# Reading a nanobody interface with ribonuclease VapC

The target is ribonuclease VapC from an unclassified Sphingomonas: MIVIADASSVGTFLIPDESGAFAEFARLVCRSTPIHVPSIWSAEVANLLRTAYRRGRINDAEMQDAVAIAETMLSAVQIEPDPSIGAILDHALRTGLSAYDASYALLAARLNAPLLTADGPLRRAAQTLGLKVLTP

The starting binder is a nanobody, numbered sequentially along its chain: QVQLVESGGGLVQPGGSLRLSCVDSRSIFSSLSKNWYRQAPGKERELVAALLPDDYTYYADSVKGRFTISRDNAKNTVYLQMRDLKPEDTAVYYCNLILPDPAEPDPWGQGTQVTVSS

All structures and binding outcomes here are computed predictions, not measurements.

## The loops facing the target's Glu24 and Arg31

Round 1 tries Leu32→Gln in the binder's CDR1, where leucine only grazes the target's Glu24. Which way does affinity move?

Prediction: Sharply downward. The model finds no reliable pose. So faint a contact cannot explain this; leucine may instead support the loop from within.

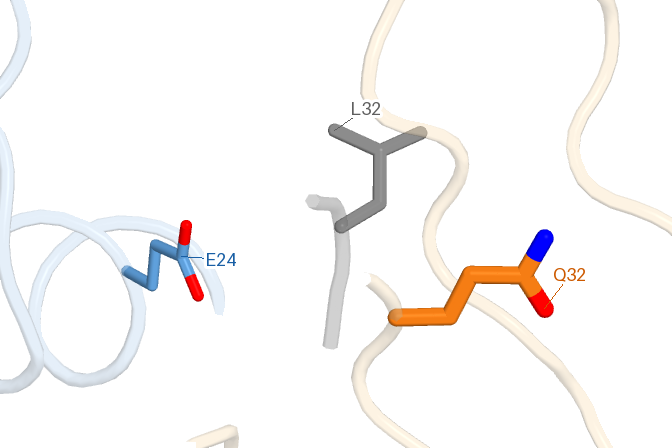
Leu32→Gln beside the target's Glu24, with the old side chain gray, the new one orange and target residues blue. Dashes in these pictures mark polar contacts in a single prediction; the discussion ignores those that don't recur across predictions.

Round 2 tests Pro53→Met in CDR2, where proline rests against the target's Gly20, Ala21 and Glu24. Would skipping it mean missing a better binder?

Prediction: No, binding declines steeply. The complex becomes uncertain. A compact, rigid ring probably fits this patch better than a long, flexible chain.

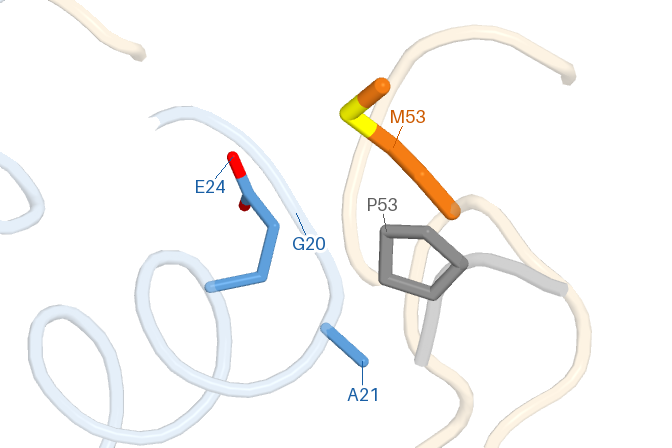
Pro53→Met with the target's Gly20, Ala21 and Glu24.

Round 3 pairs Ser33→Gly in CDR1 with Pro100→Leu in CDR3. Serine brushes the target's Glu24 and Leu28, while proline's backbone hydrogen-bonds to its Arg27. How does the variant compare with the working design, still the starting sequence?

Prediction: It falls far short. No dependable pose emerges. Both substitutions could loosen their loops, and this round cannot separate them.

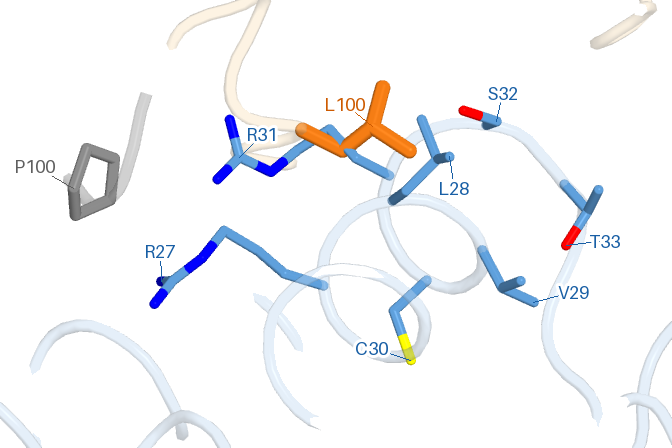
Pro100→Leu laid onto the earlier design's pose, beside the target's Arg27 through Thr33.

Round 4 tries Leu32→Thr, again at the CDR1 leucine that skims the target's Glu24. Is it likely to hurt the interaction?

Prediction: Yes, badly. The binder cannot be placed with confidence. Glutamine and threonine differ in shape but are both polar, suggesting a need for hydrophobic bulk here.

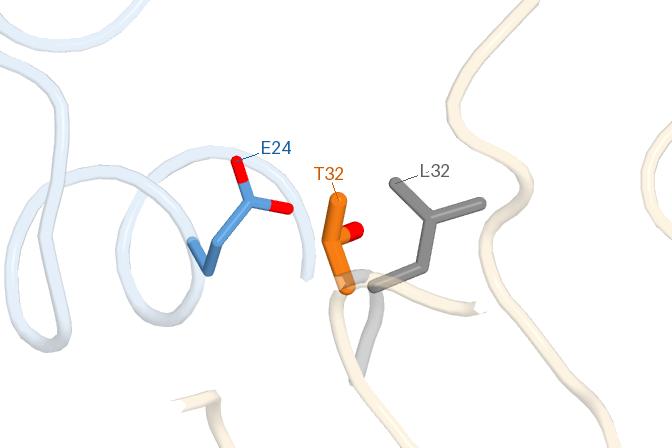
Leu32→Thr laid onto the earlier design's pose, near the target's Glu24.

Round 5 makes Leu99→Thr in CDR3, where leucine's backbone hydrogen-bonds to the target's Arg31. Does it do anything to binding?

Prediction: Yes, it weakens it greatly. The pose is unresolved. Threonine has the same backbone groups, so the leucine side chain may be what holds them in position.

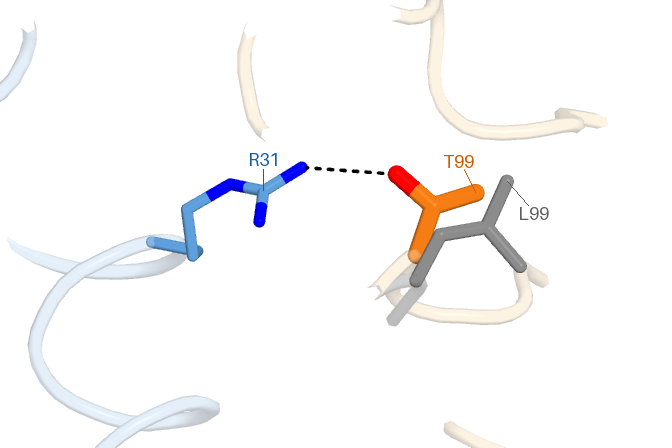
Leu99→Thr beside the target's Arg31.

## The loops around the target's Ala21 and Glu24

Round 6 introduces Tyr56→Lys in CDR2, where tyrosine lies against the target's Ala21. Where does affinity go?

Prediction: Upward, and Lys56 joins the working design. Lysine still packs against Ala21, so an aromatic ring seems unnecessary. Its positive charge may suit a surface bearing Glu24, but no new salt bridge appears to explain the gain.

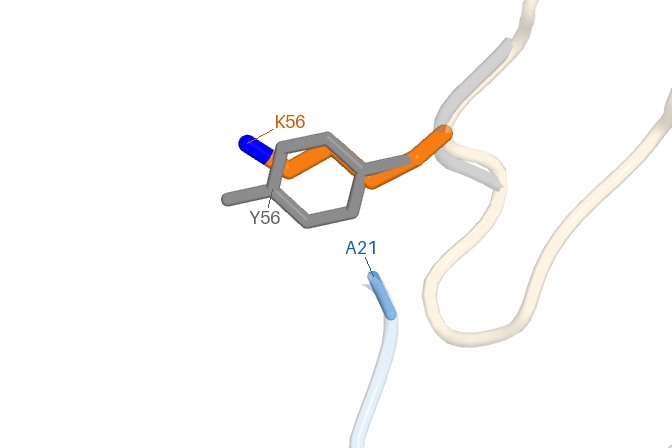
Tyr56→Lys beside the target's Ala21.

Round 7 combines Leu32→Gln and Ser33→Gly, at CDR1 neighbors that each lightly touch the target's Glu24. Would leaving out this pair forfeit a better binder?

Prediction: No, binding drops heavily. There is no convincing pose. Gln32 alone has a similar effect in round 1, and neither Gly33 nor Lys56 rescues it.

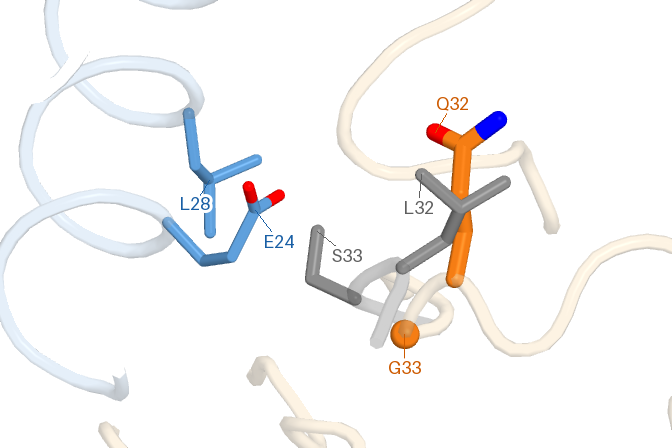
Leu32→Gln and Ser33→Gly laid onto the earlier design's pose, with the target's Glu24 and Leu28.

Round 8 joins Pro53→Met with Ala103→Met. The CDR2 proline now packs against the target's Ala21 and Glu24; the CDR3 alanine has no lasting contact. How does this measure up to the working design?

Prediction: It trails far behind. The model settles on no clear arrangement. Met53 is the likelier cause, given round 2, although Met103 could contribute.

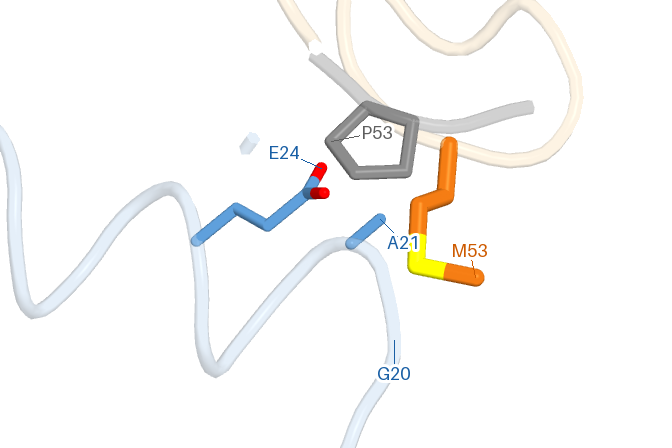
Pro53→Met in the paired variant, with the target's Gly20, Ala21 and Glu24.

Round 9 takes Ser33→Gly alone, at the CDR1 serine that just reaches the target's Glu24. Should we expect it to harm binding?

Prediction: Yes, severely. Confidence in the pose is lost. Glycine may make the backbone too flexible, or the serine hydroxyl may matter. This substitution could by itself account for round 3, leaving the effect of Leu100 unknown.

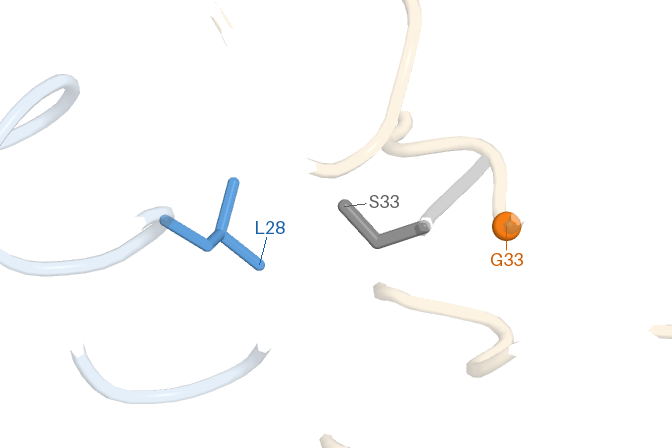
Ser33→Gly laid onto the earlier design's pose, near the target's Leu28.

Round 10 tries Pro53→Gln, replacing the CDR2 ring that sits on the target's Ala21 and Glu24. Does binding change?

Prediction: Yes, it weakens, though less than with methionine. Glutamine packs against Gly20 and Glu24 and makes a backbone hydrogen bond with Glu24, but loses Ala21. The added bond apparently cannot replace proline's fit and rigidity.

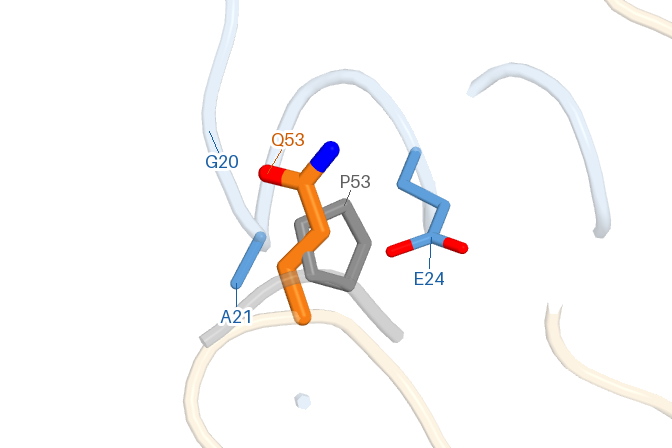
Pro53→Gln with the target's Gly20, Ala21 and Glu24.

## CDR3 and the binder's central face

Round 11 couples Tyr58→Met in CDR2 with Pro100→Tyr in CDR3. Tyr58 packs against the target's Phe25, and Pro100's backbone hydrogen-bonds to its Arg27. In which direction does affinity shift?

Prediction: Far downward. No trustworthy complex forms in the model. Losing an aromatic partner for Phe25 or reshaping CDR3 could each be responsible.

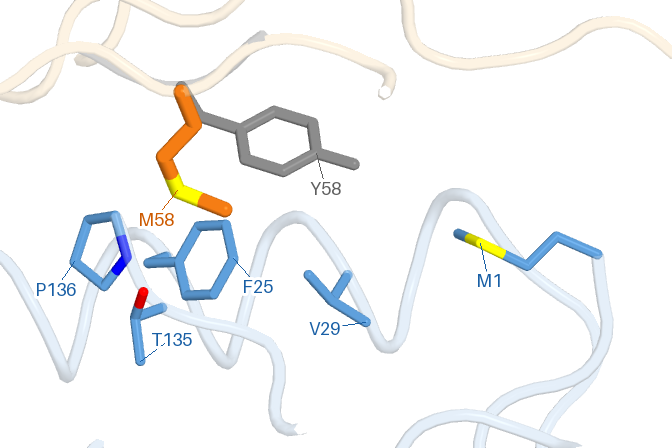
Tyr58→Met laid onto the earlier design's pose, with target residues including Phe25, Val29 and Pro136.

Round 12 brings Asn35→His in CDR1 and Glu104→Met in CDR3. Asparagine packs against the target's Leu28, while glutamate grazes its Arg31. Would passing over these cost us a better binder?

Prediction: No, binding falls a long way. The binder's placement is uncertain. Histidine's ring may crowd Leu28, but neither substitution is tested alone.

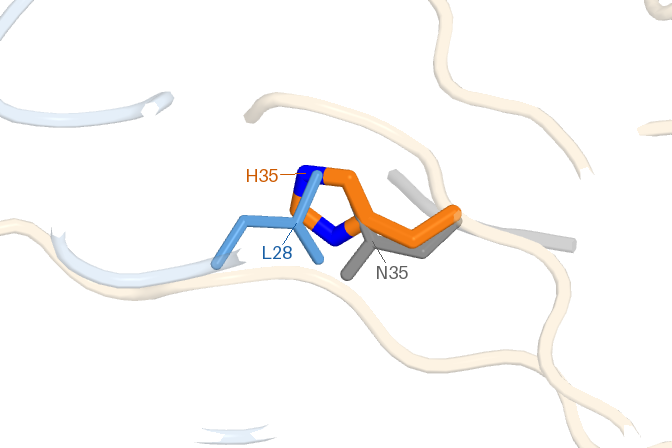
Asn35→His beside the target's Leu28.

Round 13 makes Phe29→Pro in CDR1 and Glu104→Ala in CDR3. Phenylalanine has no consistent target contact, and glutamate only brushes the target's Arg31. How does the pair fare against the working design?

Prediction: It outperforms it, and both substitutions are carried forward. Neither new residue steadily touches the target. However, the binder's Ser33 now packs against Glu24 and hydrogen-bonds to it through side chain and backbone, while Pro100 loses its bond to Arg27. The loops may be settling differently, though neither substitution can take sole credit.

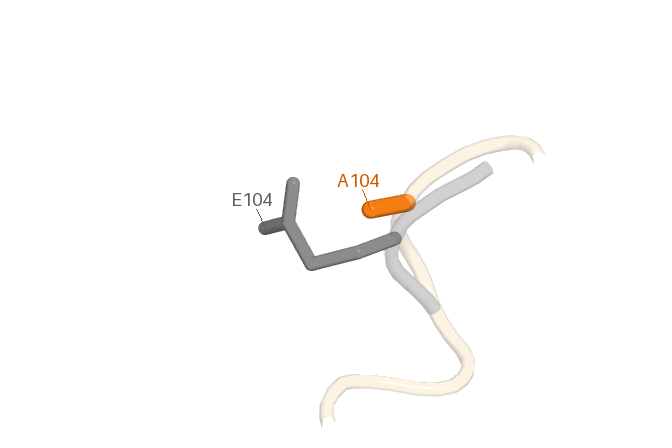
Glu104→Ala, with no target residue close enough to be drawn.

Round 14 tests Asp101→Asn and Ala103→Met, at CDR3 positions without stable target contacts. Are they likely to impair the interaction?

Prediction: Yes, they plainly hurt it. Asn101 gains only a glancing contact with the target's Arg31, and Met103 with its Thr72. Removing a negative charge near the target's arginines may be costly, as may methionine's bulk.

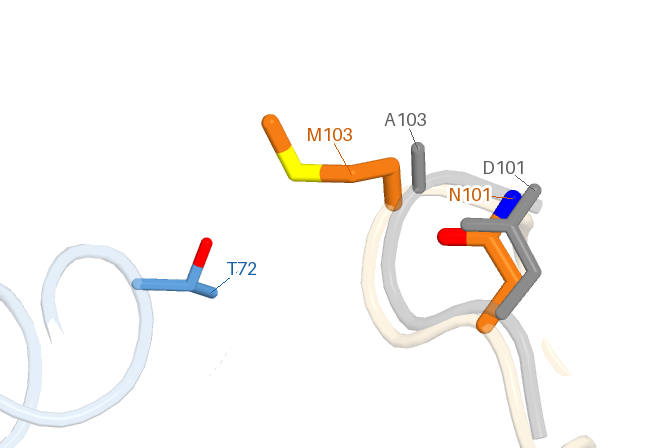
Asp101→Asn and Ala103→Met, with the target's Thr72.

Round 15 combines Asp54→Glu in CDR2 with Pro102→Gly in CDR3. Aspartate skims the target's Gly20 and Ala21, and proline packs against its Ile69. Is there any effect on binding?

Prediction: Yes, it strengthens, and both enter the working design. Glu54 just touches Ala21, Gly102 has no steady contact, and Ser33 loses its bonds and packing with Glu24. Meanwhile the binder's Asp101 forms salt bridges with Arg27 and Arg31 and packs against Ile69. Glycine may let CDR3 turn the aspartate toward these arginines, but its effect is not isolated from that of Glu54.

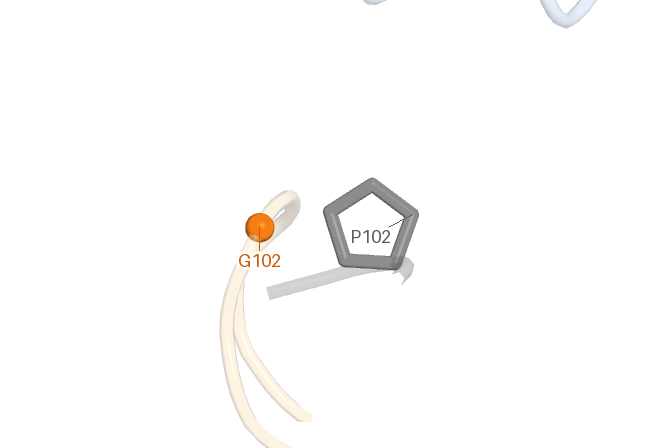
Pro102→Gly with the old binder laid onto the new pose and no target residue close enough to be drawn.

## The whole interface

The best design carries Phe29→Pro, Asp54→Glu, Tyr56→Lys, Pro102→Gly and Glu104→Ala. It has a confident pose and is predicted to bind far better than the start.

Its sequence is: QVQLVESGGGLVQPGGSLRLSCVDSRSIPSSLSKNWYRQAPGKERELVAALLPEDKTYYADSVKGRFTISRDNAKNTVYLQMRDLKPEDTAVYYCNLILPDGAAPDPWGQGTQVTVSS

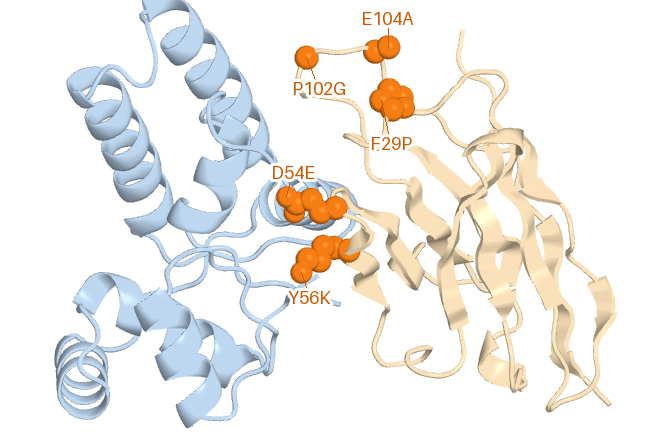
The final complex, with the target pale blue, the binder pale orange and side chains that differ from the start as orange spheres.

The predictions favor a binder that covers the target's surface from Gly20 to Ser32 with close-fitting, largely hydrophobic side chains. The binder's compact Asn35 and nonpolar Leu47 and Ile98 surround Leu28, while Leu52 and aromatic Tyr58 meet Phe25. Rigid Pro53 and the long chain of Lys56 lie on Ala21, and Tyr37's hydroxyl can supply the hydrogen bond to Ser32. Several of these positions are never varied, so their roles rest on modelled contacts alone.

Around that patch, the predictions favor acidic partners for the target's basic residues: Asp101 for Arg27 and Arg31, Asp106 for Arg31, and Asp61 for Lys132. Small residues at binder positions 102 to 104 accompany the best result.

They disfavor polar replacements for the binder's Leu32, glycine at 33, longer flexible chains at 53 and threonine at 99, whose backbone bonds to Arg31. Even a residue that hardly touches the target may be needed to hold its loop in shape.